Q: Which surface of the target does the binder cover?

A: The nanobody lies across strands, neighbouring loops and a helix of a glutaredoxin family protein from a Spirochaetaceae bacterium. All structures and outcomes here are computed, not measured.

Q: The target sequence is: MPHQPESQDSLRYTDVNGSNNSNNVTVFALQRCGPCRDAKAFLDAHDVAYRYITVDWQLPDTRHAIKQRLEQAHGTRPIYPAIEVNGTLHFGFDAEQWTRLLDLGNGP

The starting nanobody, numbered sequentially along its chain, is: QVQLVESGGGLVQPRGSLRLSCAASGFTGTIFIMSWYRQAPGKEREMVSTILDDGSVINYSDSVKGRFTISRDNAKNTVYLHMNSLKPEDTAVYYCNALYGRYSPWGQGTQVTVSS

Predicted complex (target, then binder):
Amino acid sequence: MPHQPESQDSLRYTDVNGSNNSNNVTVFALQRCGPCRDAKAFLDAHDVAYRYITVDWQLPDTRHAIKQRLEQAHGTRPIYPAIEVNGTLHFGFDAEQWTRLLDLGNGP
Amino acid sequence: QVQLVESGGGLVQPRGSLRLSCAASGFTGTIFIMSWYRQAPGKEREMVSTILDDGSVINYSDSVKGRFTISRDNAKNTVYLHMNSLKPEDTAVYYCNALYGRYSPWGQGTQVTVSS
């Protein structure tokens, strides 16, 4: 493979490693989003492995397509952050819900 | 884990057509994004086209627009690249890539050769 870009050419993302890696986790976020920052801090504090996608940083066509995908899954305008756990989307950050979704114990 | 197997490559005359397939296995749920890339001799791997799990297409490279069409069949976990009006410049190894949660597997590639 040639020298890799930071992300796939059509999609920008950040991969975060962690010891809690039994679930396949992706987070869709916005740049200016308090709950998204809280969600990221929550995942980091629980040492969760995840991919983080800031929808605002995508090229226009990519950003539009992702927003449409999330809107179709939610049934209305998406609530950010969205978390996809093992192929299932959930909208909005809630620490108790995410603890159950990711089979985490109580915080650090 | 997720494995991707490309097929459908071969030798084709200019202005000919081919259909590439990429079959995915070893995953749970749907694969968020599937893409075709290609790498010509002496060149870096380049994106060809990308499709989301709902069937929406988010990109075609300028060099293939109007000639190539990406599609997917989620029931078969397969993505296709329909290549029409092929040119010698399309000669490359074509790779399938998936973005499946935090995993980004690649296939081993399939050779497409368009005679000059």
């Amino acid at each position: 493979m040639p020298h890799q870009p930071e992300s796939q050419d059509s999609l920008r993302y950040t991969d975060v490693n962690g010891s809690n890696n039994s679930n396949n986790v992706t987070v869709f976020a916005l740049q200016r989003c308090g709950p998204c920052r809280d969600a990221k801090a929550f995942l980091d504090a629980h040492d969760v492995a995840y991919r983080y996608i800031t929808v605002d940083w995508q090229l226009p066509d990519t950003r539009h397509a992702i927003k449409q995908r999330l809107e179709q899954a939610h049934g209305t305008r998406p609530i950010y952050p969205a978390i996809e756990v093992n192929g299932t989307l959930h909208f909005g950050f809630d620490a108790e819900q995410w603890t159950r979704l990711l089979d985490l114990g109580n915080g650090p | 884990q997720v494995q991707l197997v490309e097929s459908g490559g071969g030798l084709v005359q200019p202005r000919g057509s081919l259909r590439l397939s990429c079959a995915a296995s070893g995953f749970t749920g749907t694969i968020f994004i599937m893409s075709w890339y290609r790498q010509a001799p002496g060149k870096e791997r380049e994106m060809v086209s990308t499709i989301l799990d709902d069937g929406s297409v988010i990109n075609y490279s300028d060099s293939v627009k109007g000639r190539f069409t990406i599609s997917r069949d989620n029931a078969k976990n397969t993505v296709y690249l329909h290549m029409n009006s092929l040119k010698p410049e399309d000669t490359a190894v074509y790779y399938c890539n998936a973005l499946y949660g935090r995993y980004s597997p690649w296939g081993q590639g399939t050779q497409v050769t368009v005679s000059s």

What's the predicted binding outcome of Ser104Trp?

A: A large reduction. This CDR3 serine hydrogen-bonds to the target's Arg51, and with tryptophan no reliable complex emerges. The bulky ring may not fit where the hydroxyl does.

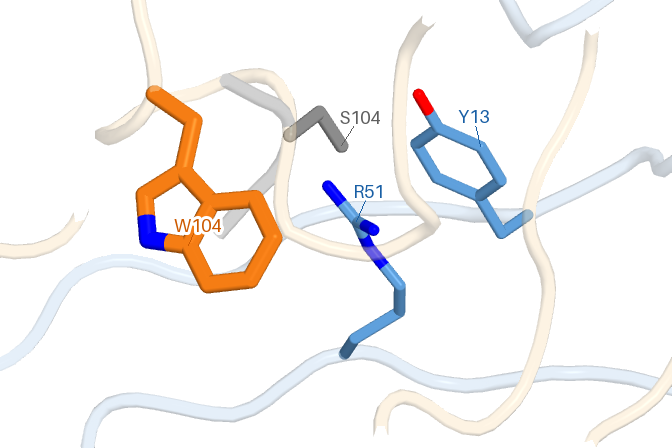
Ser104Trp, laid onto the parent's pose near target Tyr13 and Arg51, with the old side chain gray, the new orange and target residues blue. The close-ups each come from a single predicted structure, whose polar contacts are dashed; some don't hold up in repeat predictions, and the text doesn't count them.

Q: Does Ile33Leu+Ser56Thr reduce predicted affinity?

A: No, it raises it, and the pair becomes the parent sequence. Position 33 in CDR1 still rests against the target's Leu11, position 56 in CDR2 still grazes its Ala65, and binder Tyr37 loses a hydrogen bond to the target's Asp9 backbone. These contacts don't explain the gain.

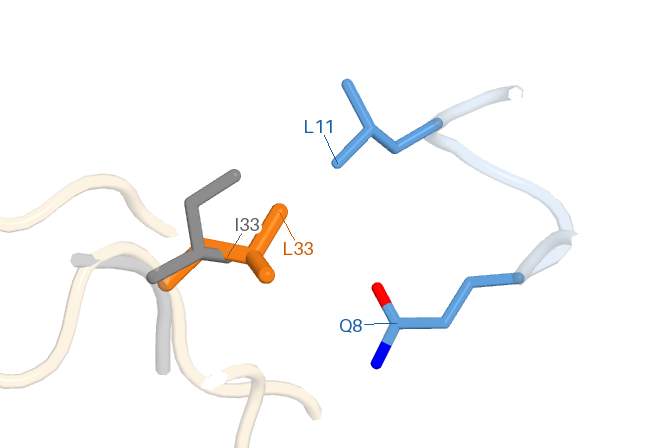
Ile33Leu near target Gln8 and Leu11.

Q: What does Ser35Asn+Leu52Trp do to predicted affinity?

A: Reduces it. Asn35 only brushes the target's Ser10. In CDR2, Trp52 extends leucine's contact with the target's Ala65 to Thr62 and Ile66, but binder Ile58 loses Thr62. The ring may crowd its neighbour, though either substitution could be responsible.

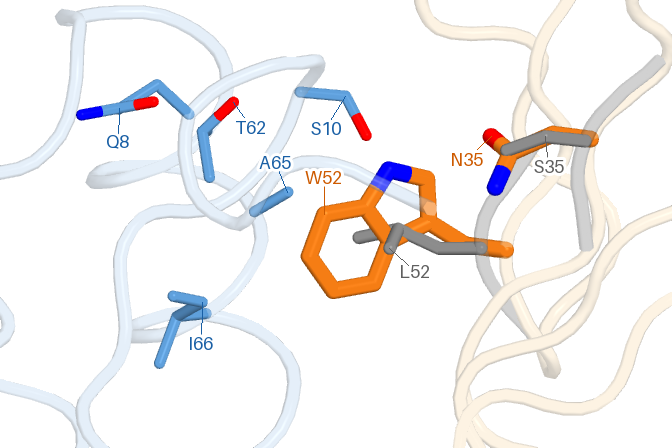
Ser35Asn+Leu52Trp near target Ser10, Thr62, Ala65 and Ile66.

Q: Does Leu99Glu+Arg102Lys render the binder less effective in the model?

A: Yes, far less, with no dependable pose. In CDR3, Leu99 lies against the target's Gln8, Leu11 and Tyr13, while Arg102 hydrogen-bonds to its Asn21, Asn24 and Arg51. A charge beside that leucine and aromatic ring may be costly, but the substitutions aren't separated.

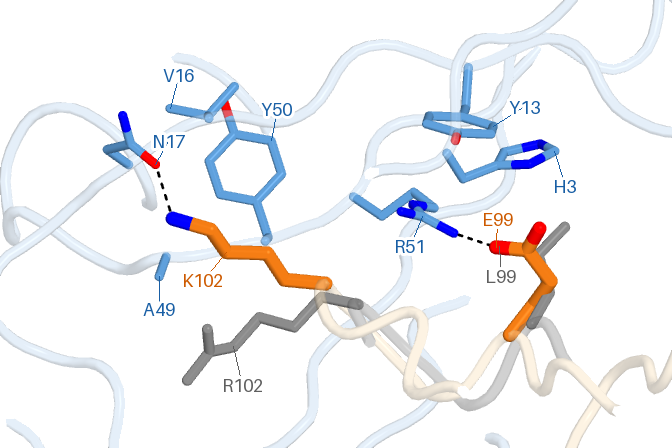
Leu99Glu+Arg102Lys near target Tyr13, Ala49, Tyr50 and Arg51.

Q: If the parent sequence acquires Leu99Ile, which way would predicted binding move?

A: Upward, so it is carried forward. Isoleucine keeps the target's Leu11 but gives up Gln8 and Tyr13, and binder Gly101 loses its hydrogen bond to the target's Thr26. The position stays hydrophobic, but these losses leave the improvement unexplained.

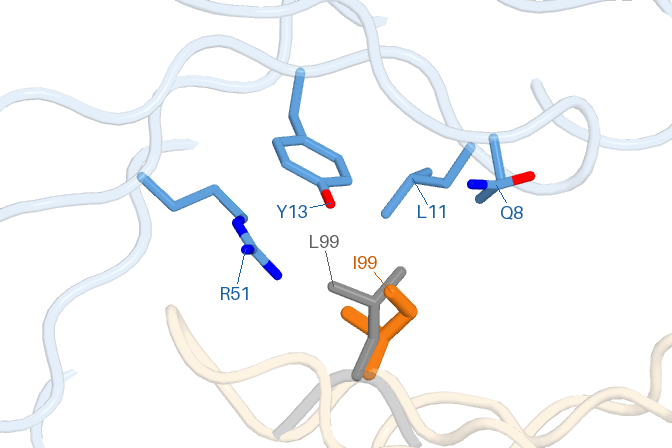
Leu99Ile near target Gln8, Leu11, Tyr13 and Arg51.

Q: What's the computed outcome of Tyr103Gly?

A: A large reduction. The tyrosine covers the target's Asn24, whereas glycine merely skims its Arg51. Binder Tyr100 picks up Asn24, but Arg102 loses its backbone bond there, and binder Asp53 nears the target's like-charged Glu84. The ring probably helps hold CDR3 in place.

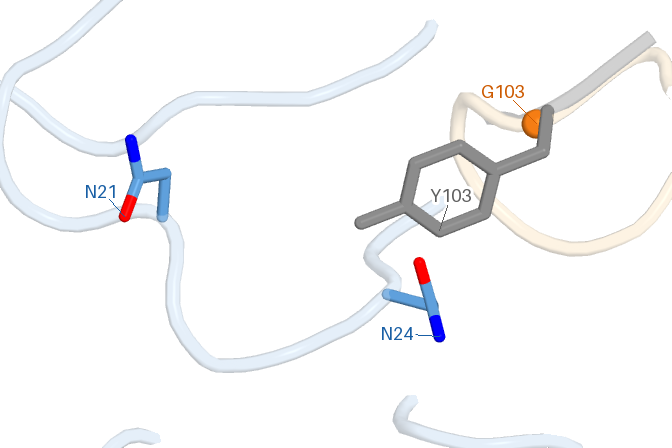
Tyr103Gly near target Asn21 and Asn24.

Q: Does Ser35Glu reduce predicted affinity?

A: No, it leaves it about as is, and the parent sequence stays. Glutamate hydrogen-bonds to the target's Ser10, which serine hardly reaches. That bond may only repay the cost of taking water away from a charge.

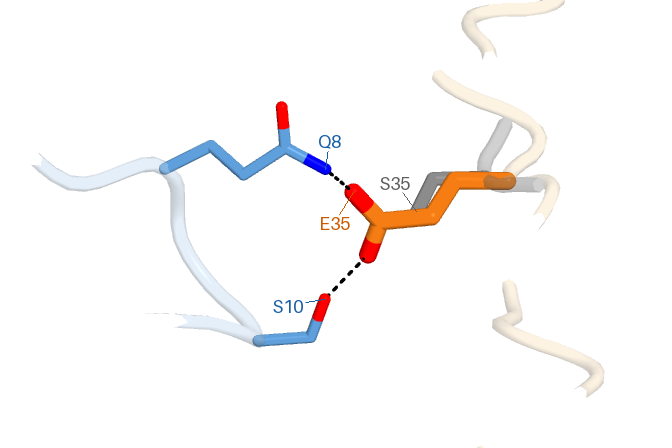
Ser35Glu near target Gln8 and Ser10.

Q: What does Ser35Phe+Ile99Leu do to modelled affinity?

A: Raises it, giving a new parent sequence. Phe35 settles against the target's Ser10, and the restored Leu99 touches its Arg51 as well as Leu11. Binder Thr28 and Thr30 gain hydrogen bonds to the target's backbone at Asn86 and Gly87. Binder Phe32 trades the target's Leu11 for Leu70, while Met47 and Thr50 lose their loop contacts. CDR1 seems better seated, though neither substitution can take the credit alone.

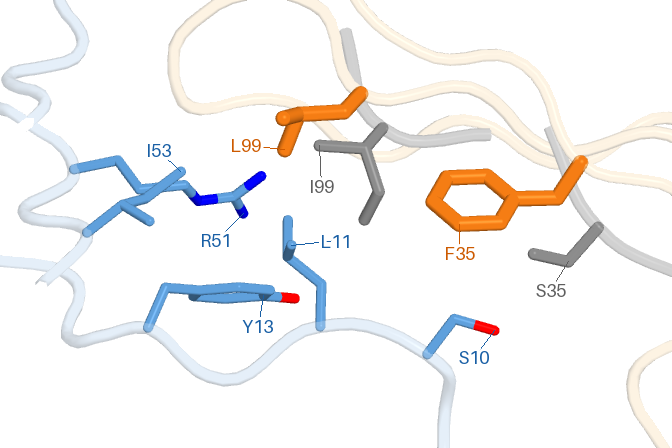
Ser35Phe+Ile99Leu near target Ser10, Leu11 and Arg51.

Q: Does Thr28Lys make the binder less effective in the prediction?

A: No, about equally effective, and it isn't kept. The hydrogen bond to the target's Asn86 backbone gives way to packing against that residue, which may compensate.

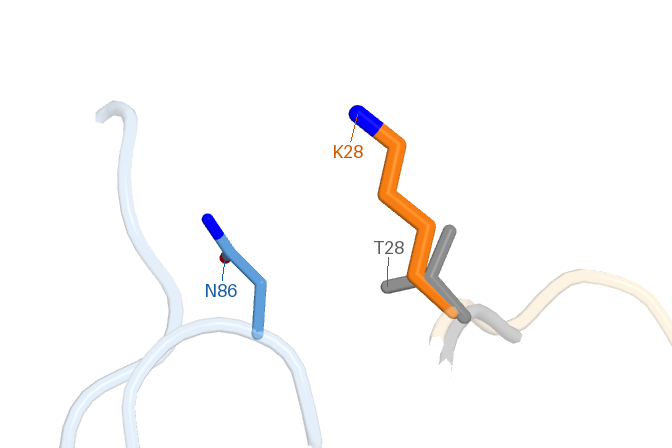
Thr28Lys near target Asn86.

Q: With Arg102Tyr, where would predicted binding go?

A: Essentially nowhere, so arginine stays. Tyrosine keeps the target's Ala49 and Tyr50, adds packing on Asp15, Val16 and Asn17, and swaps hydrogen bonds with Asn21, Asn24 and Arg51 for ones with Asn17 and Val25. Neighbouring CDR3 residues lose contacts while binder Phe32, Phe35 and Met47 gain some, apparently an even trade.

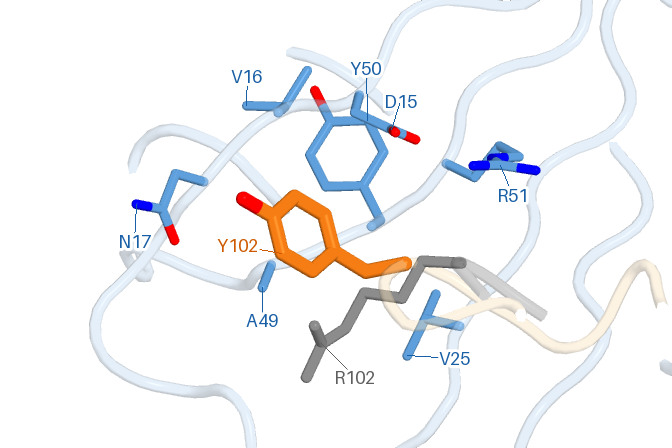
Arg102Tyr near target Asp15, Asn17, Val25, Ala49 and Tyr50.

Q: What's the predicted outcome of Phe32Leu?

A: A large reduction. This CDR1 ring nestles among the target's Phe28, Ile66, Arg69 and Leu70. Leucine reaches only Phe28 and Arg69, and binder Thr30 loses its bond to the target's Gly87. The smaller side chain probably underfills this largely hydrophobic patch.

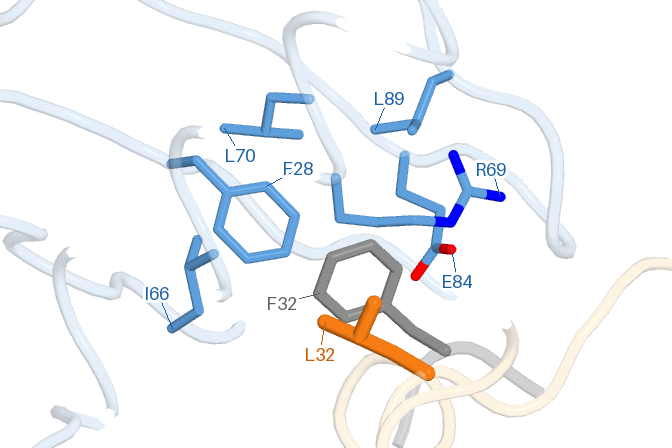
Phe32Leu near target Phe28, Ile66, Arg69 and Leu70.

Q: Does Gly29Asp+Ser104Thr reduce computed affinity?

A: Yes, sharply, and no credible pose remains. Gly29 in CDR1 sits just by the target's Asn86 and Gly87, and Ser104 bonds to its Arg51. Both substitutions add bulk, and either could be the cause.

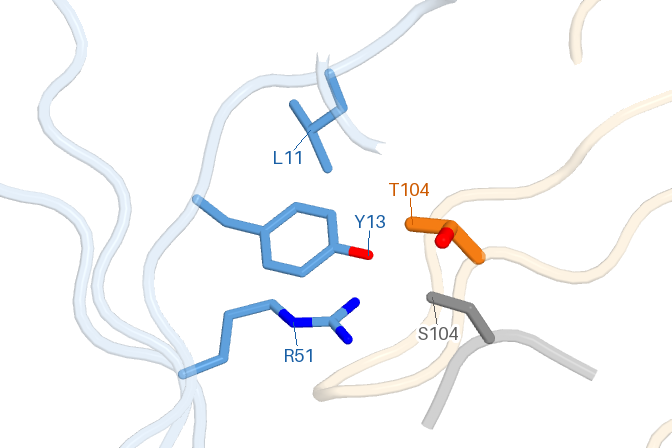
Ser104Thr near target Leu11, Tyr13 and Arg51.

Q: What does Thr28Tyr+Ile58Leu do to predicted affinity?

A: Reduces it greatly. Tyr28 loses the hydrogen bond to the target's Asn86 and, unlike lysine, makes little contact in return. On the target's helix, Leu58 keeps Ala65 but loses Asp61 and Thr62, and binder Asp54 leaves Arg69. Losses at either site could matter.

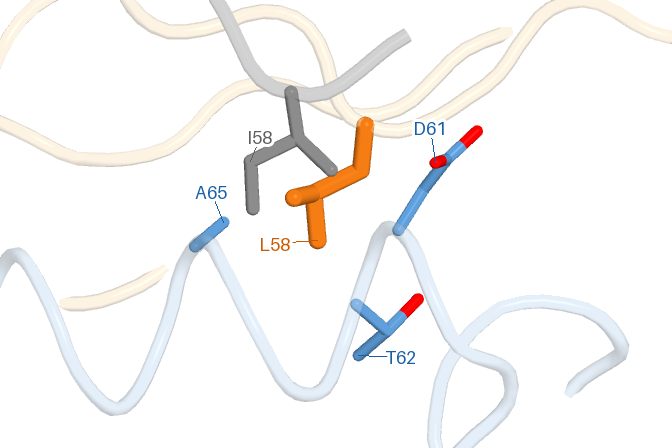
Ile58Leu near target Asp61, Thr62 and Ala65.

Q: Does Thr30Leu+Thr50Asn render the binder less effective in the model?

A: Yes, much less. The pose shifts, and position 30 loses its backbone bond to the target's Gly87. Binder Thr28, Phe32 and Leu33 lose the target's Asn86, Leu70 and Leu11, respectively. Position 50 in CDR2 has no lasting contact either way, but could act through the nanobody's fold.

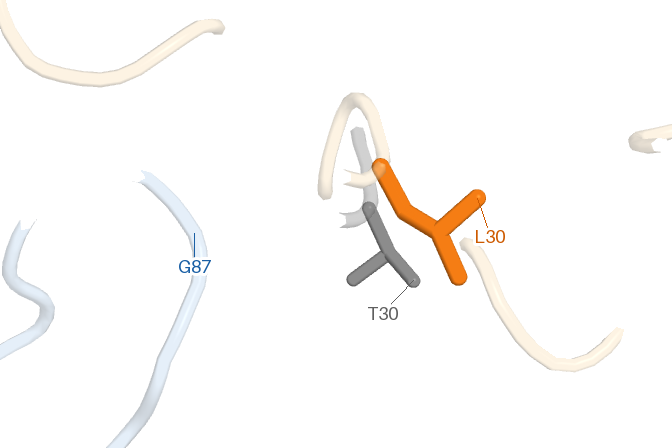
Thr30Leu near target Gly87.

Q: If the parent sequence acquires Thr28Tyr+Gly29Ser, which way would predicted binding move?

A: Steeply downward, with no trustworthy complex. Both substitutions enlarge the CDR1 stretch facing the target's Asn86 and Gly87, and this step can't tell them apart.

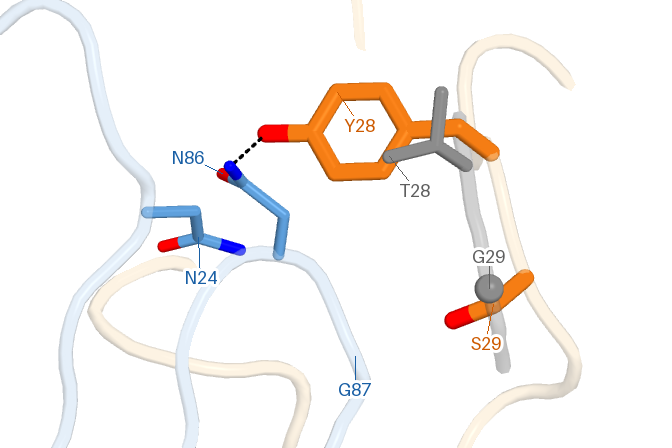
Thr28Tyr+Gly29Ser near target Asn24, Asn86 and Gly87.

Q: What's the computed outcome of Gly29Ser alone?

A: A large reduction, again without a reliable pose, so serine suffices. Glycine scarcely touches the target's Asn86 and Gly87, suggesting that its value lies in its small size or the backbone angles it allows.

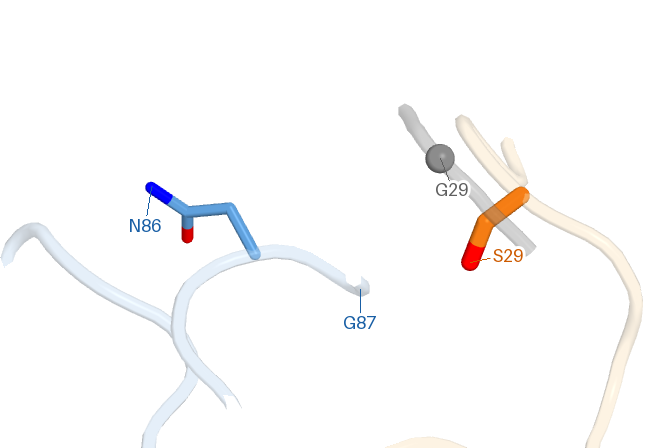
Gly29Ser near target Asn86 and Gly87.

Q: Does Gly101Phe reduce predicted affinity?

A: Yes, severely, leaving no convincing pose. This CDR3 glycine's backbone hydrogen-bonds to the target's Thr26 and Glu84, a close approach that probably leaves no room for a ring.

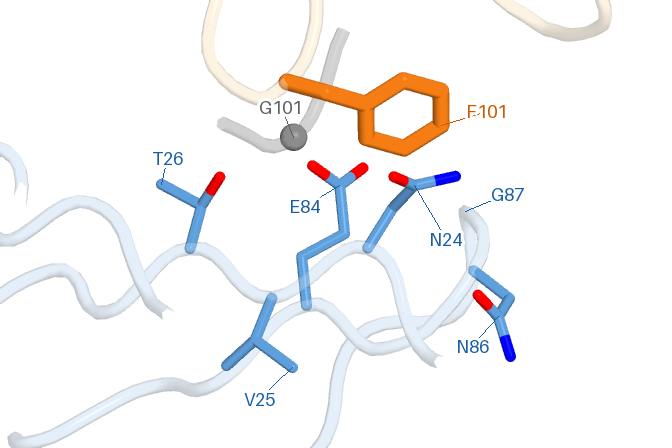
Gly101Phe near target Asn24, Thr26 and Glu84.

Q: Which design is best overall?

A: The one carrying Ile33Leu+Ser35Phe+Ser56Thr, with position 99 back at leucine. It is predicted to bind far better than the start, with a confidently modelled interface.

Its sequence is: QVQLVESGGGLVQPRGSLRLSCAASGFTGTIFLMFWYRQAPGKEREMVSTILDDGTVINYSDSVKGRFTISRDNAKNTVYLHMNSLKPEDTAVYYCNALYGRYSPWGQGTQVTVSS

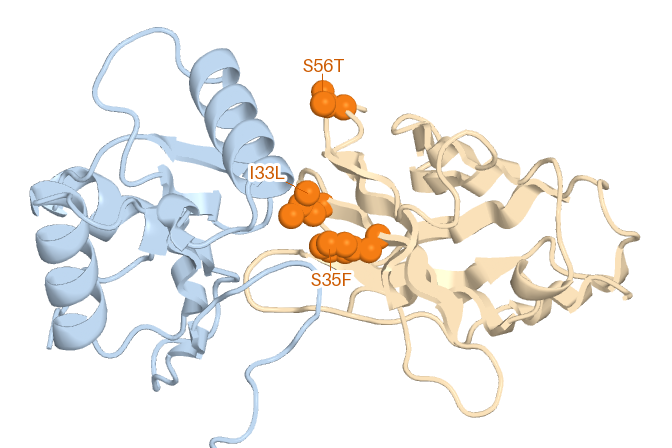
The final complex, target pale blue and nanobody pale orange, with side chains that differ from the start as orange spheres.

Q: What does this target want from a binder?

A: The predictions favor an aromatic ring at binder position 32 for the target's Phe28, Ile66 and Leu70, and hydrophobic residues at 33 and 99 around its Leu11, with Phe35 against its Ser10. They favor glycine at 29 and 101, Tyr103 over the target's Asn24, and a small hydrogen-bonding serine at 104 for its Arg51. Along the target's helix, the best design retains Leu52, Ile58 and the salt bridge from binder Asp53 to target Arg69.

Binder position 28 tolerates lysine and 102 tolerates tyrosine, without predicted gain. Avoid replacing those glycines, shrinking Phe32 or Tyr103, or putting a large ring at 104, and don't assume that extra contacts mean stronger predicted binding.